Mutating a nanobody against a Burkholderiales transcriptional regulator

The target was a transcriptional regulator from Burkholderiales, possibly a single domain of it, and the binder was a 119-residue nanobody (VHH). All structures and outcomes described here were computed, and none was checked by experiment.

Target sequence: MAKPHDLHLFDWNKMIDSFHKESDRGAAVLVGGFVENYLGVYLQSLVVDLKVAEDLFQAVGPLSSFNQRIAVARAFGFISKGDYDDLNLIRRIRNHFAHHPLEASFSASPVAQLATRLSEQKTASESHLNSLEERNKLAYLYSCAQLCGRLHLRMEKREKAAEETRR

Starting nanobody: QVQLVESGGGLVQAGGSLRLSCGASGTDLYFIVMGWYRQASGKQRELVASIVGPDDTYYADSVKGRFTISRDNAKNTVYLQMNSLKPEDTAVYYCKAIAIVGLRLEKYWGQGTQVTVSS

The two are predicted to dock like this:
């Protein structure tokens, strides 16, 4: 079982290597799916009874879907309001690409409007990229990666606290 | 191509302060996690502080309240302000960063800077 910090975060690379990185749909669905799964890992790291918790994540359980994970994480204060807002934008962008494989793009409605609200939009707009599509894709990528970084940091904090308690 | 370079280490008396800097070079870099680790002689390398974006930080209990991590994205630099230093803080301090390069995550370590706190 992989540890929740660097090893799990770097499974990002295995995910990226498994698909063609140039497809906007592939990137949106793949990276959004990684965020969904990593949020699941984060929530599992917060449970106190692993055996009971397994049922929560099963196919029809209350933590089986992206929107359920986001809602529970926010309702219990495990993620910030900023995280919550970003996660919902990420979920909606990913879902749009998944359901509209031929027409979805980062430069078209509704994805373009959603992407302008992502927390990393300013950083992406300060890059040397020239097109709206490239900037919005980068904002999505950066927001997903930063969110995974925040979840990683919070899991690392918990792991260190648990080690100190066992001593 | 990416190079992490630490600076600001040295000898200081107990109760003193030091500010460590870690600069990064390279084009089109986006850092996700930056942090400081330390390794005292004969001990395992331990995490001291980490930062992800402006509002997410972590501090080891042993340094909480005394050390402050911050970053300047315009300079690709992370800082560790170390106040109220104790002899127990003596160690080699290493900068670590995780960045997106292309679509992939890459991990970088600096070479370390010695911090020695005398009693």
């Amino acid at each position: 079982m992989a540890k929740p910090h660097d090893l799990h975060l770097f499974d990002w690379n295995k995910m990226i290597d498994s698909f063609h990185k140039e497809s906007d749909r592939g990137a949106a669905v793949l990276v959004g799916g990684f965020v969904e799964n990593y949020l699941g890992v984060y929530l599992q790291s917060l449970v106190v009874d692993l055996k009971v918790a397994e049922d929560l994540f099963q196919a029809v359980g209350p933590l089986s879907s992206f929107n359920q994970r986001i809602a529970v994480a926010r309702a219990f204060g495990f993620i910030s309001k900023g995280d919550y807002d970003d996660l919902n934008l990420i979920r909606r962008i990913r879902n749009h690409f998944a359901h509209h494989p031929l027409e979805a793009s980062f430069s078209a409605s509704p994805v373009a409007q959603l992407a302008t609200r992502l927390s990393e939009q300013k950083t992406a707009s300060e890059s040397h990229l020239n097109s709206l599509e490239e900037r919005n894709k980068l904002a999505y990528l950066y927001s997903c990666a930063q969110l995974c970084g925040r979840l990683h940091l919070r899991m690392e904090k918990r792991e260190k606290a648990a080690e100190e308690t066992r001593r | 191509q990416v190079q992490l370079v630490e600076s600001g280490g040295g000898l200081v008396q107990a109760g003193g302060s030091l500010r460590l800097s870690c600069g990064a070079s390279g084009t089109d870099l986006y850092f996700i996690v930056m942090g400081w680790y330390r390794q005292a002689s004969g001990k395992q390398r331990e995490l001291v502080a980490s930062i992800v974006g402006p509002d997410d930080t972590y501090y080891a209990d042993s340094v909480k309240g005394r050390f402050t991590i911050s970053r300047d994205n315009a300079k690709n630099t992370v800082y560790l302000q170390m106040n109220s230093l104790k002899p127990e803080d003596t160690a080699v301090y290493y900068c670590k960063a995780i960045a997106i390069v292309g679509l992939r995550l890459e991990k970088y370590w600096g070479q370390g800077t010695q911090v020695t706190v005398s009693s």

Residues are numbered sequentially along each chain, not by an antibody scheme. The starting design lay across a mostly helical surface. In CDR1, Y30 rested against target Y142 and its neighbours. In CDR2, V52, D56 and Y58 followed the target helix from G149 to K160. CDR3 set I100, L103 and L105 against a hydrophobic patch that included target L9, F10, W12, I16, L141 and Y142, while its R104 formed a salt bridge with target D17. Every mutation below was made in the nanobody, and each trial was built on and compared with the running best.

Trial 1. The first pair of mutations was F31Y/L105G. F31 had hydrogen-bonded to target Q146 through its backbone, and L105 had nestled against target L9, F10 and W12. The modelled interaction got much weaker. Y31 kept the backbone bond, and G105 kept one to target N13, but the leucine's hydrophobic contacts were gone. Glycine has no side chain to fill that space, which was the likelier cause.

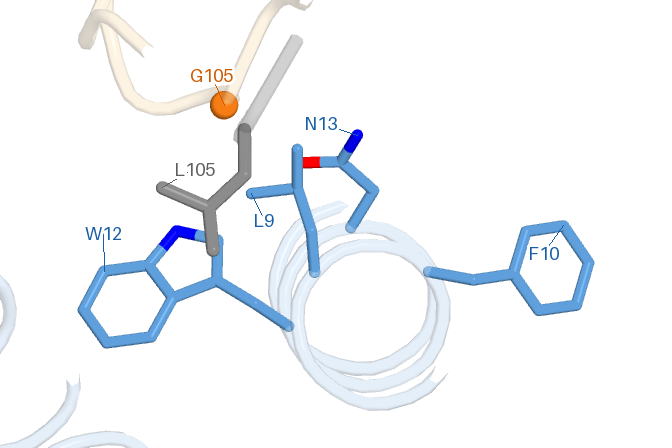
L105G beside target L9, F10, W12 and N13, with the old side chain in gray, the new residue in orange and the target's residues in blue. In every panel, a dashed line is a polar contact in that particular model; the text counts only contacts that most of the models share.

Trial 2. L103F/K107R changed CDR3, where L103 had touched target I16 and L141, and K107 had leaned on target F10. Predicted affinity was higher, and the variant became the running best. F103 kept the leucine's contacts and its backbone hydrogen bond to target W12, and also reached target K137, while R107 stayed on F10. The broader ring probably covered the patch more fully, although neither mutation was tried alone.

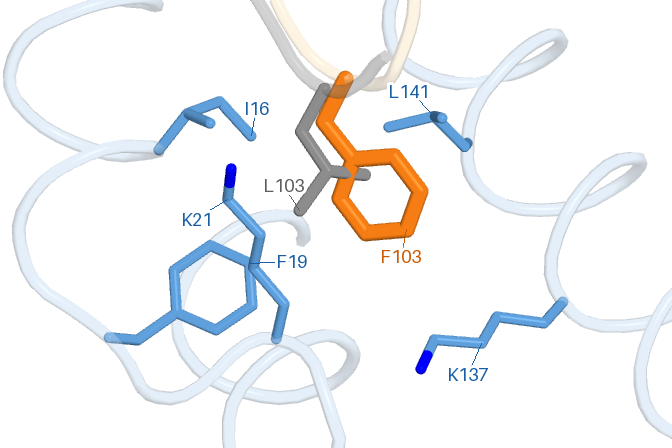
L103F with target I16, F19, K21, K137 and L141.

Trial 3. In Y30F/I51L, the original tyrosine had hydrogen-bonded to target E120 and Q146 and lain against T123 and Y142, whereas I51 had only grazed target L153. The variant was predicted to bind worse. F30 stayed against the same residues but, lacking a hydroxyl, lost the hydrogen bonds, and L51 made no lasting contact. Either the missing bonds or a disturbance at the base of CDR2 could have been responsible.

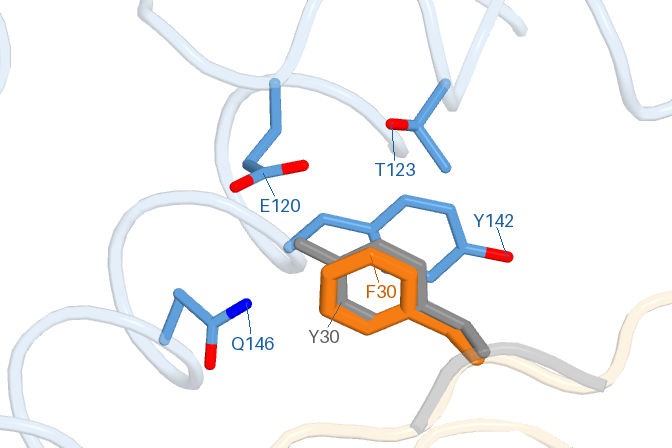
Y30F with target E120, T123, Y142 and Q146.

Trial 4. V52Q/R104H/L105H/R107Y altered CDR2 and CDR3 together. V52 had sat against target G149, R150 and L153, R104 had paired with target D17, L105 had occupied the patch at target L9, F10 and W12, and R107 had touched F10. The combination was predicted to be strongly deleterious. No reliable binding arrangement emerged, so new contacts could not be read. Replacing hydrophobic side chains with polar ones while removing a salt-bridging charge was a plausible cause.

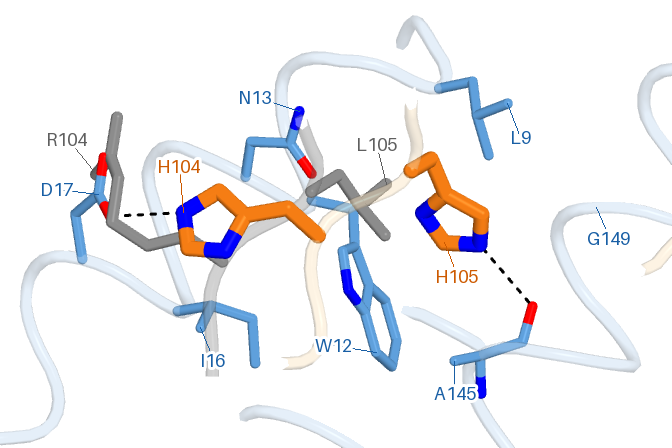
L105H and R104H with target L9, W12, N13, I16, D17, A145 and G149.

Trial 5. Y30F was next paired with I32V. Y30 still had its hydrogen bonds to target E120 and Q146, and I32 lay against target A145 and Q146. The modelled interaction got stronger, and both mutations were carried forward. F30 kept the ring's packing and V32 touched A145, while the hydroxyl's bonds and the backbone bond from F31 to Q146 disappeared. These losses did not explain the gain, but they showed that the hydroxyl was dispensable in this setting. The contrast with trial 3 pointed to the partner mutations: I32V may have helped, I51L may have hurt, or both.

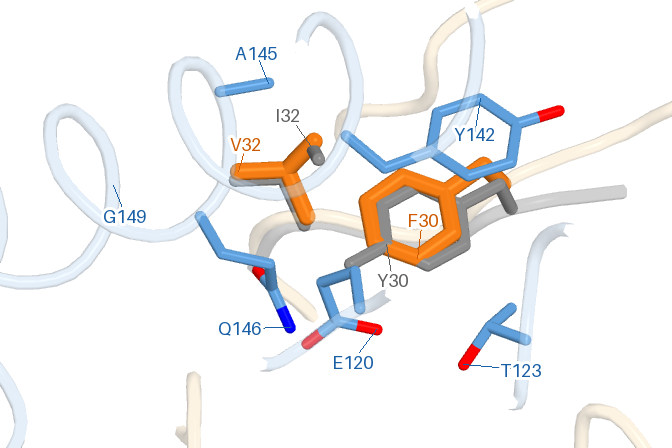
Y30F and I32V with target E120, T123, Y142, A145, Q146 and G149.

Trial 6. D56I/L105E replaced the aspartate that formed a salt bridge with target R154 and the leucine that rested on target L9, F10 and W12. Predicted affinity was far lower, and the complex could not be modelled with confidence. Both mutations looked chemically mismatched: isoleucine cannot pair with arginine's charge, and glutamate is costly to bury among hydrophobic residues.

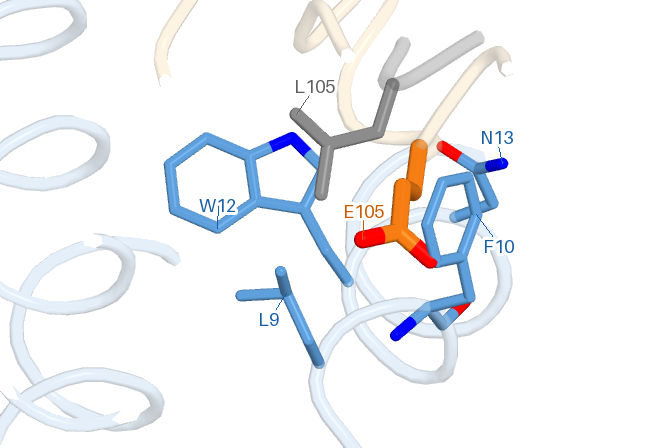
L105E, laid onto the earlier design's pose, with target L9, F10, W12 and N13.

Trial 7. I51V/D56N changed I51, at the edge of target L153, and D56, which touched target R150 and paired with R154. The result was predicted to be deleterious. V51 still brushed L153, and the backbone bond from F31 to target Q146 returned. N56 kept the R150 contact but lost the salt bridge. Asparagine is nearly the same shape as aspartate, so the charge probably mattered, though I51V may have contributed.

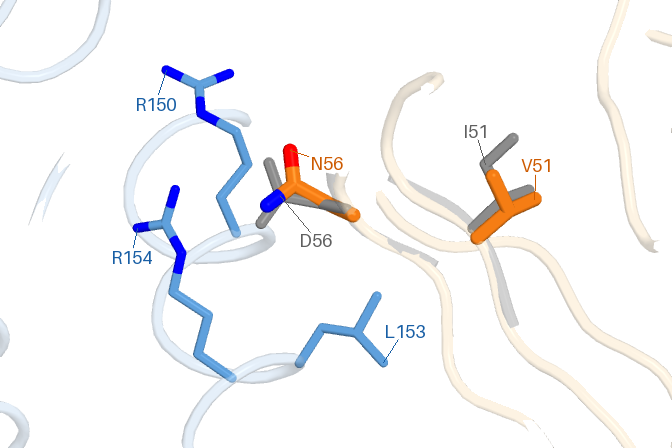
D56N and I51V with target R150, L153 and R154.

Trial 8. Before I98K/L105F, both residues had touched target F10, and L105 had also met L9 and W12. This variant was predicted to bind worse. K98 formed a hydrogen bond with target H152, and F105 kept L9 and W12 and added A145, but neither stayed on F10. The new contacts apparently did not make up for leaving that aromatic ring.

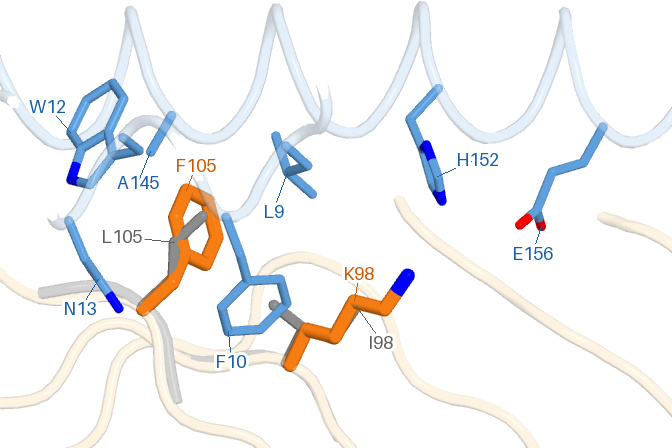
L105F and I98K with target L9, F10, W12, N13, A145, H152 and E156.

Trial 9. D56K/R107K reversed the charge of the residue paired with target R154 and restored lysine where R107 had touched target F10. The modelled interaction became much weaker. K107 still met F10, but K56 placed a positive charge near R154, and the nanobody shifted. T57 lost a backbone bond to target K157, Y58 left target K160, and F103 lost a contact it had made with target K21. Repulsion in place of a salt bridge was the likely cause.

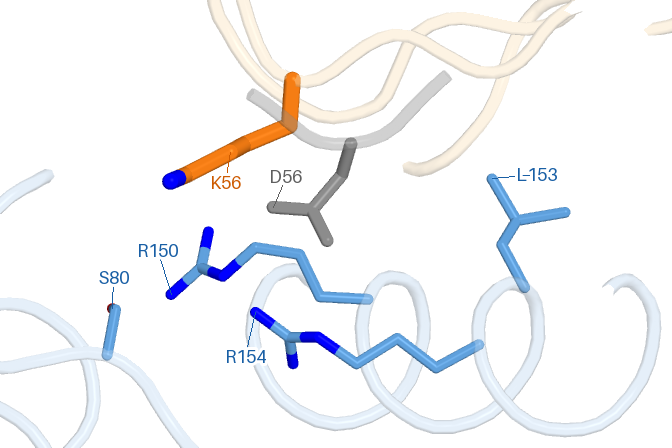
D56K with target S80, R150, L153 and R154.

Trial 10. L29F/Y58L/I100M/R107T involved all three CDRs. L29 had made no consistent contact, Y58 had lain along target L153, K157 and K160, I100 had touched target W12, Y142 and A145, and R107 had met target F10. The set was predicted to be beneficial and became the running best. F29 brushed Y142, L58 traded K160 for E156, M100 traded A145 for L141, and T107 only skimmed F10. Flexible methionine may have fitted the hydrophobic patch better, but the gain could not be assigned to any one mutation.

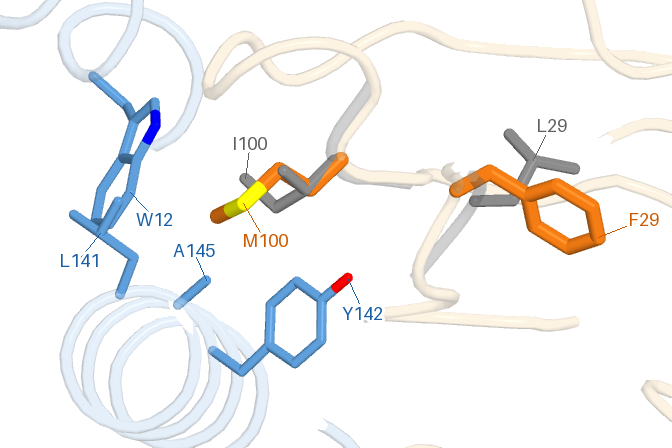
I100M and L29F with target W12, L141, Y142 and A145.

Trial 11. F29A/P54S/I98T/F103L came next. F29 had grazed target Y142, P54 had no stable contact, I98 had touched target F10, and F103 had spread across target I16, K21, K137 and L141. Predicted affinity was lower. A29 and S54 made no lasting contacts, and T98 stayed on F10. L103 kept I16 and L141 and picked up E22, but lost both lysines. Together with trial 2, this suggested a preference for the ring at 103, without isolating it.

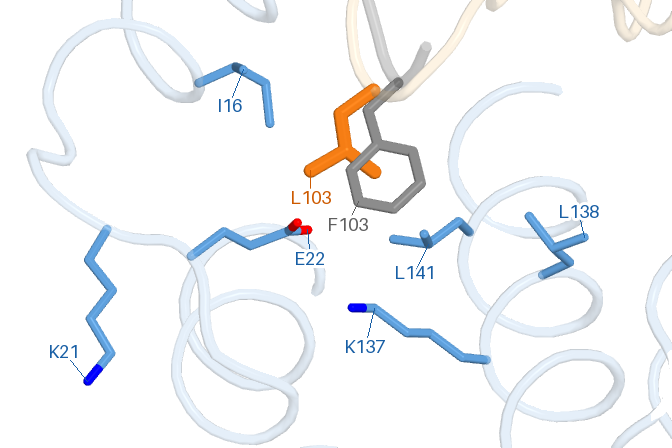
F103L with target I16, K21, E22, K137, L138 and L141.

Trial 12. V52A/L105W shrank the residue against target G149, R150 and L153 and enlarged the one against target L9, F10 and W12. The pair was predicted to be deleterious. A52 lost G149, and F103 lost target K21. Yet W105 kept the leucine's partners and added packing against N13 and A145, and V32, V33 and S50 also gained target contacts. The contacts did not readily explain the outcome; a wider footprint need not mean a better fit.

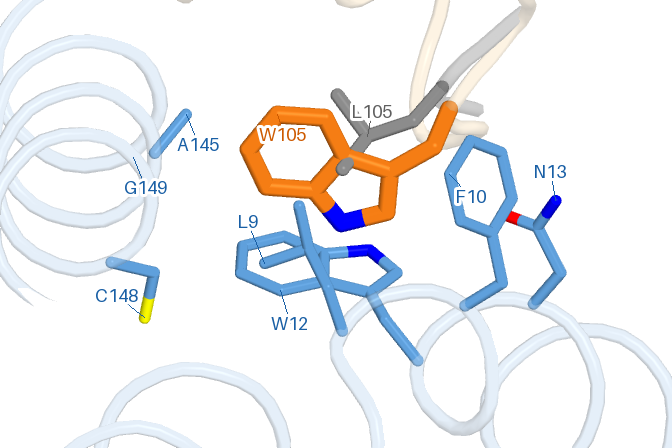
L105W with target L9, F10, W12, N13, A145, C148 and G149.

Trial 13. D56A/L58H/G102A/F103A replaced the partner of target R154, the leucine along target L153, E156 and K157, a glycine that skimmed target K21, and the ring over target I16 and L141. The variant was predicted to bind much worse. A56 lost the salt bridge, H58 lost E156, A102 changed little, and A103 kept only I16 and the backbone bond to W12. I98 and L105 also left target F10. New backbone bonds to target Q146 evidently could not offset the lost charge and hydrophobic surface.

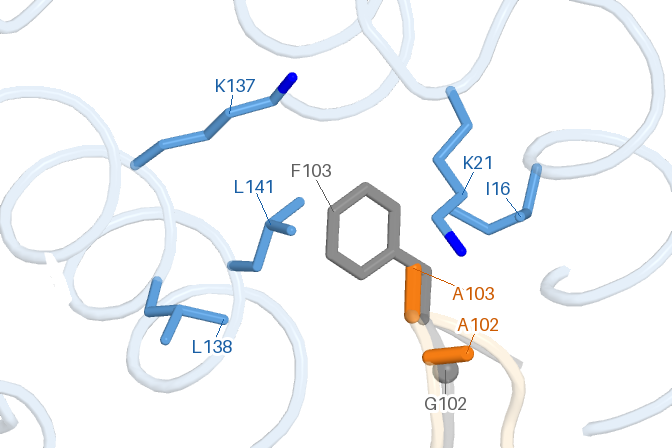
F103A and G102A with target I16, K21, K137, L138 and L141.

Trial 14. F30Y/V33Q/L58Y/L105W enlarged each residue it changed. F30 had lain against target E120, T123, Y142 and Q146, V33 near target G149, L58 along target L153, E156 and K157, and L105 on target L9, F10 and W12. Predicted affinity fell sharply. Y30 regained its hydrogen bonds, but Q33 made only glancing contacts, and Y58 exchanged L153 and E156 for K160. W105 reached A145 and C148 but left F10, as did I98. The added bulk may have prevented a close fit.

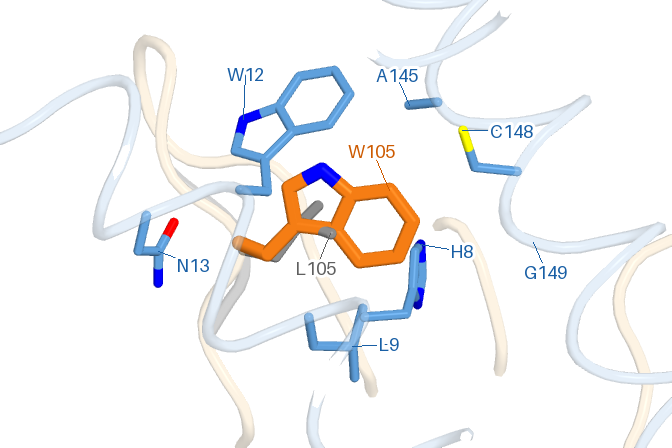
L105W with target H8, L9, W12, N13, A145, C148 and G149.

Trial 15. G102S/T107I changed residues in light contact with target K21 and F10, respectively. The pair was predicted to be neutral, and the running best was retained. S102 still only brushed K21, while I107 made fuller contact with F10. Both positions seemed peripheral enough to tolerate these changes without benefiting from them.

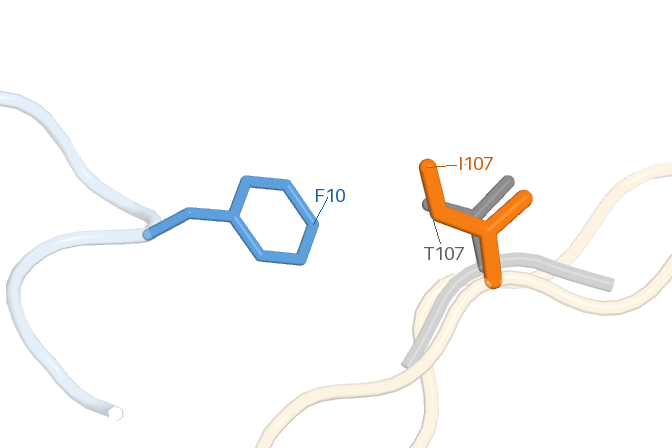
T107I with target F10.

Trial 16. In V52P/I98V, the original valine had rested on target G149, R150 and L153, and the isoleucine on target F10. The modelled interaction weakened greatly. V98 kept F10, and V33 gained target L153. P52 lost G149 but formed a backbone hydrogen bond to Q146. These modest changes hardly accounted for so large an effect, though proline's rigid backbone may have strained CDR2.

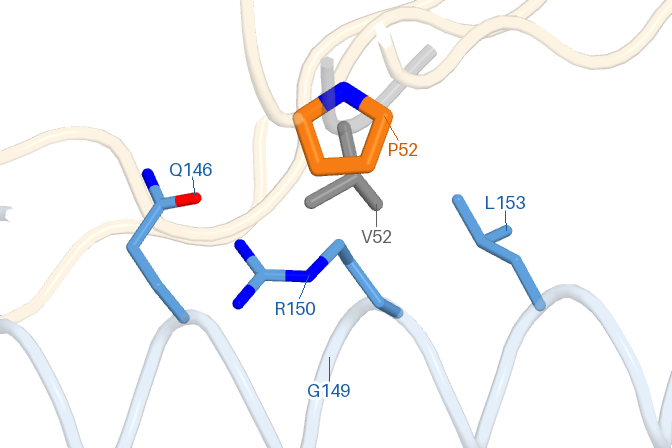
V52P with target Q146, G149, R150 and L153.

Trial 17. F30S/M100K replaced the ring against target E120, T123, Y142 and Q146 and the methionine against target W12, L141 and Y142. It was predicted to be strongly deleterious. S30 made only faint contacts, K100 kept just Y142, and F103 lost target K21. Serine was probably too small to stand in for the ring, and lysine too polar for the hydrophobic patch.

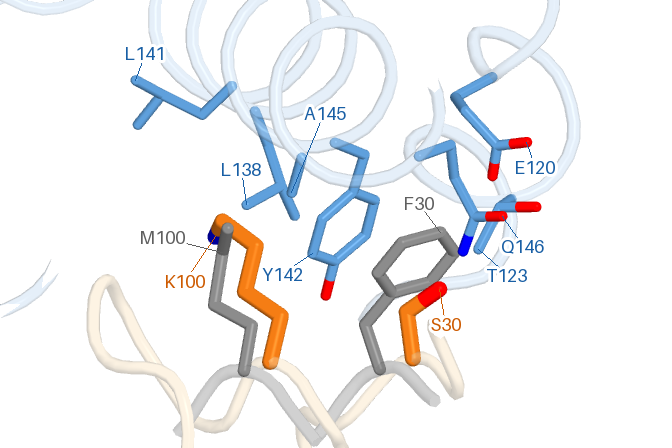
M100K and F30S with target E120, T123, L138, L141, Y142, A145 and Q146.

The best design overall came from trial 10 and differed from the start by L29F/Y30F/I32V/Y58L/I100M/L103F/K107T. Its interface was modelled with confidence, and its predicted affinity was far higher than that of the starting design.

Final nanobody: QVQLVESGGGLVQAGGSLRLSCGASGTDFFFVVMGWYRQASGKQRELVASIVGPDDTLYADSVKGRFTISRDNAKNTVYLQMNSLKPEDTAVYYCKAIAMVGFRLETYWGQGTQVTVSS

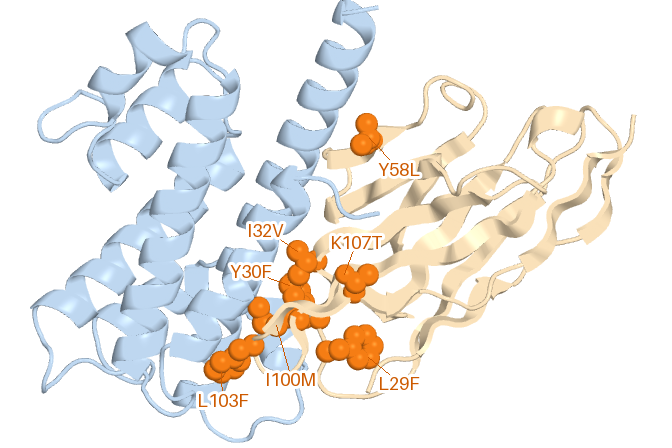
The final complex, with the target in pale blue, the nanobody in pale orange and the side chains that differ from the start as orange spheres.

Because mutations were always tried in combination, the preferences at single positions remain inferences. The predictions favored a hydrophobic CDR3, with leucine at 105 against target L9, F10 and W12, isoleucine at 98 on F10, methionine at 100 against W12, L141 and Y142, and phenylalanine at 103 over I16 and L141. Every variant that replaced L105, whether with a smaller, larger or polar residue, was predicted to bind worse. Nanobody positions 102 and 107 appeared more forgiving.

Elsewhere, the predictions favored an aromatic ring at 30 against target Y142, with no need for a hydroxyl, and compact aliphatic residues at 32, 52 and 58 along the helix from target A145 to K157. They also favored a negative charge at 56 facing target R154. The best design kept R104 paired with target D17, although that salt bridge was less well probed. The things to avoid, by these predictions, were a neutral or positive residue at 56, proline at 52, charges in the hydrophobic patch, and very small residues at 30, 103 or 105.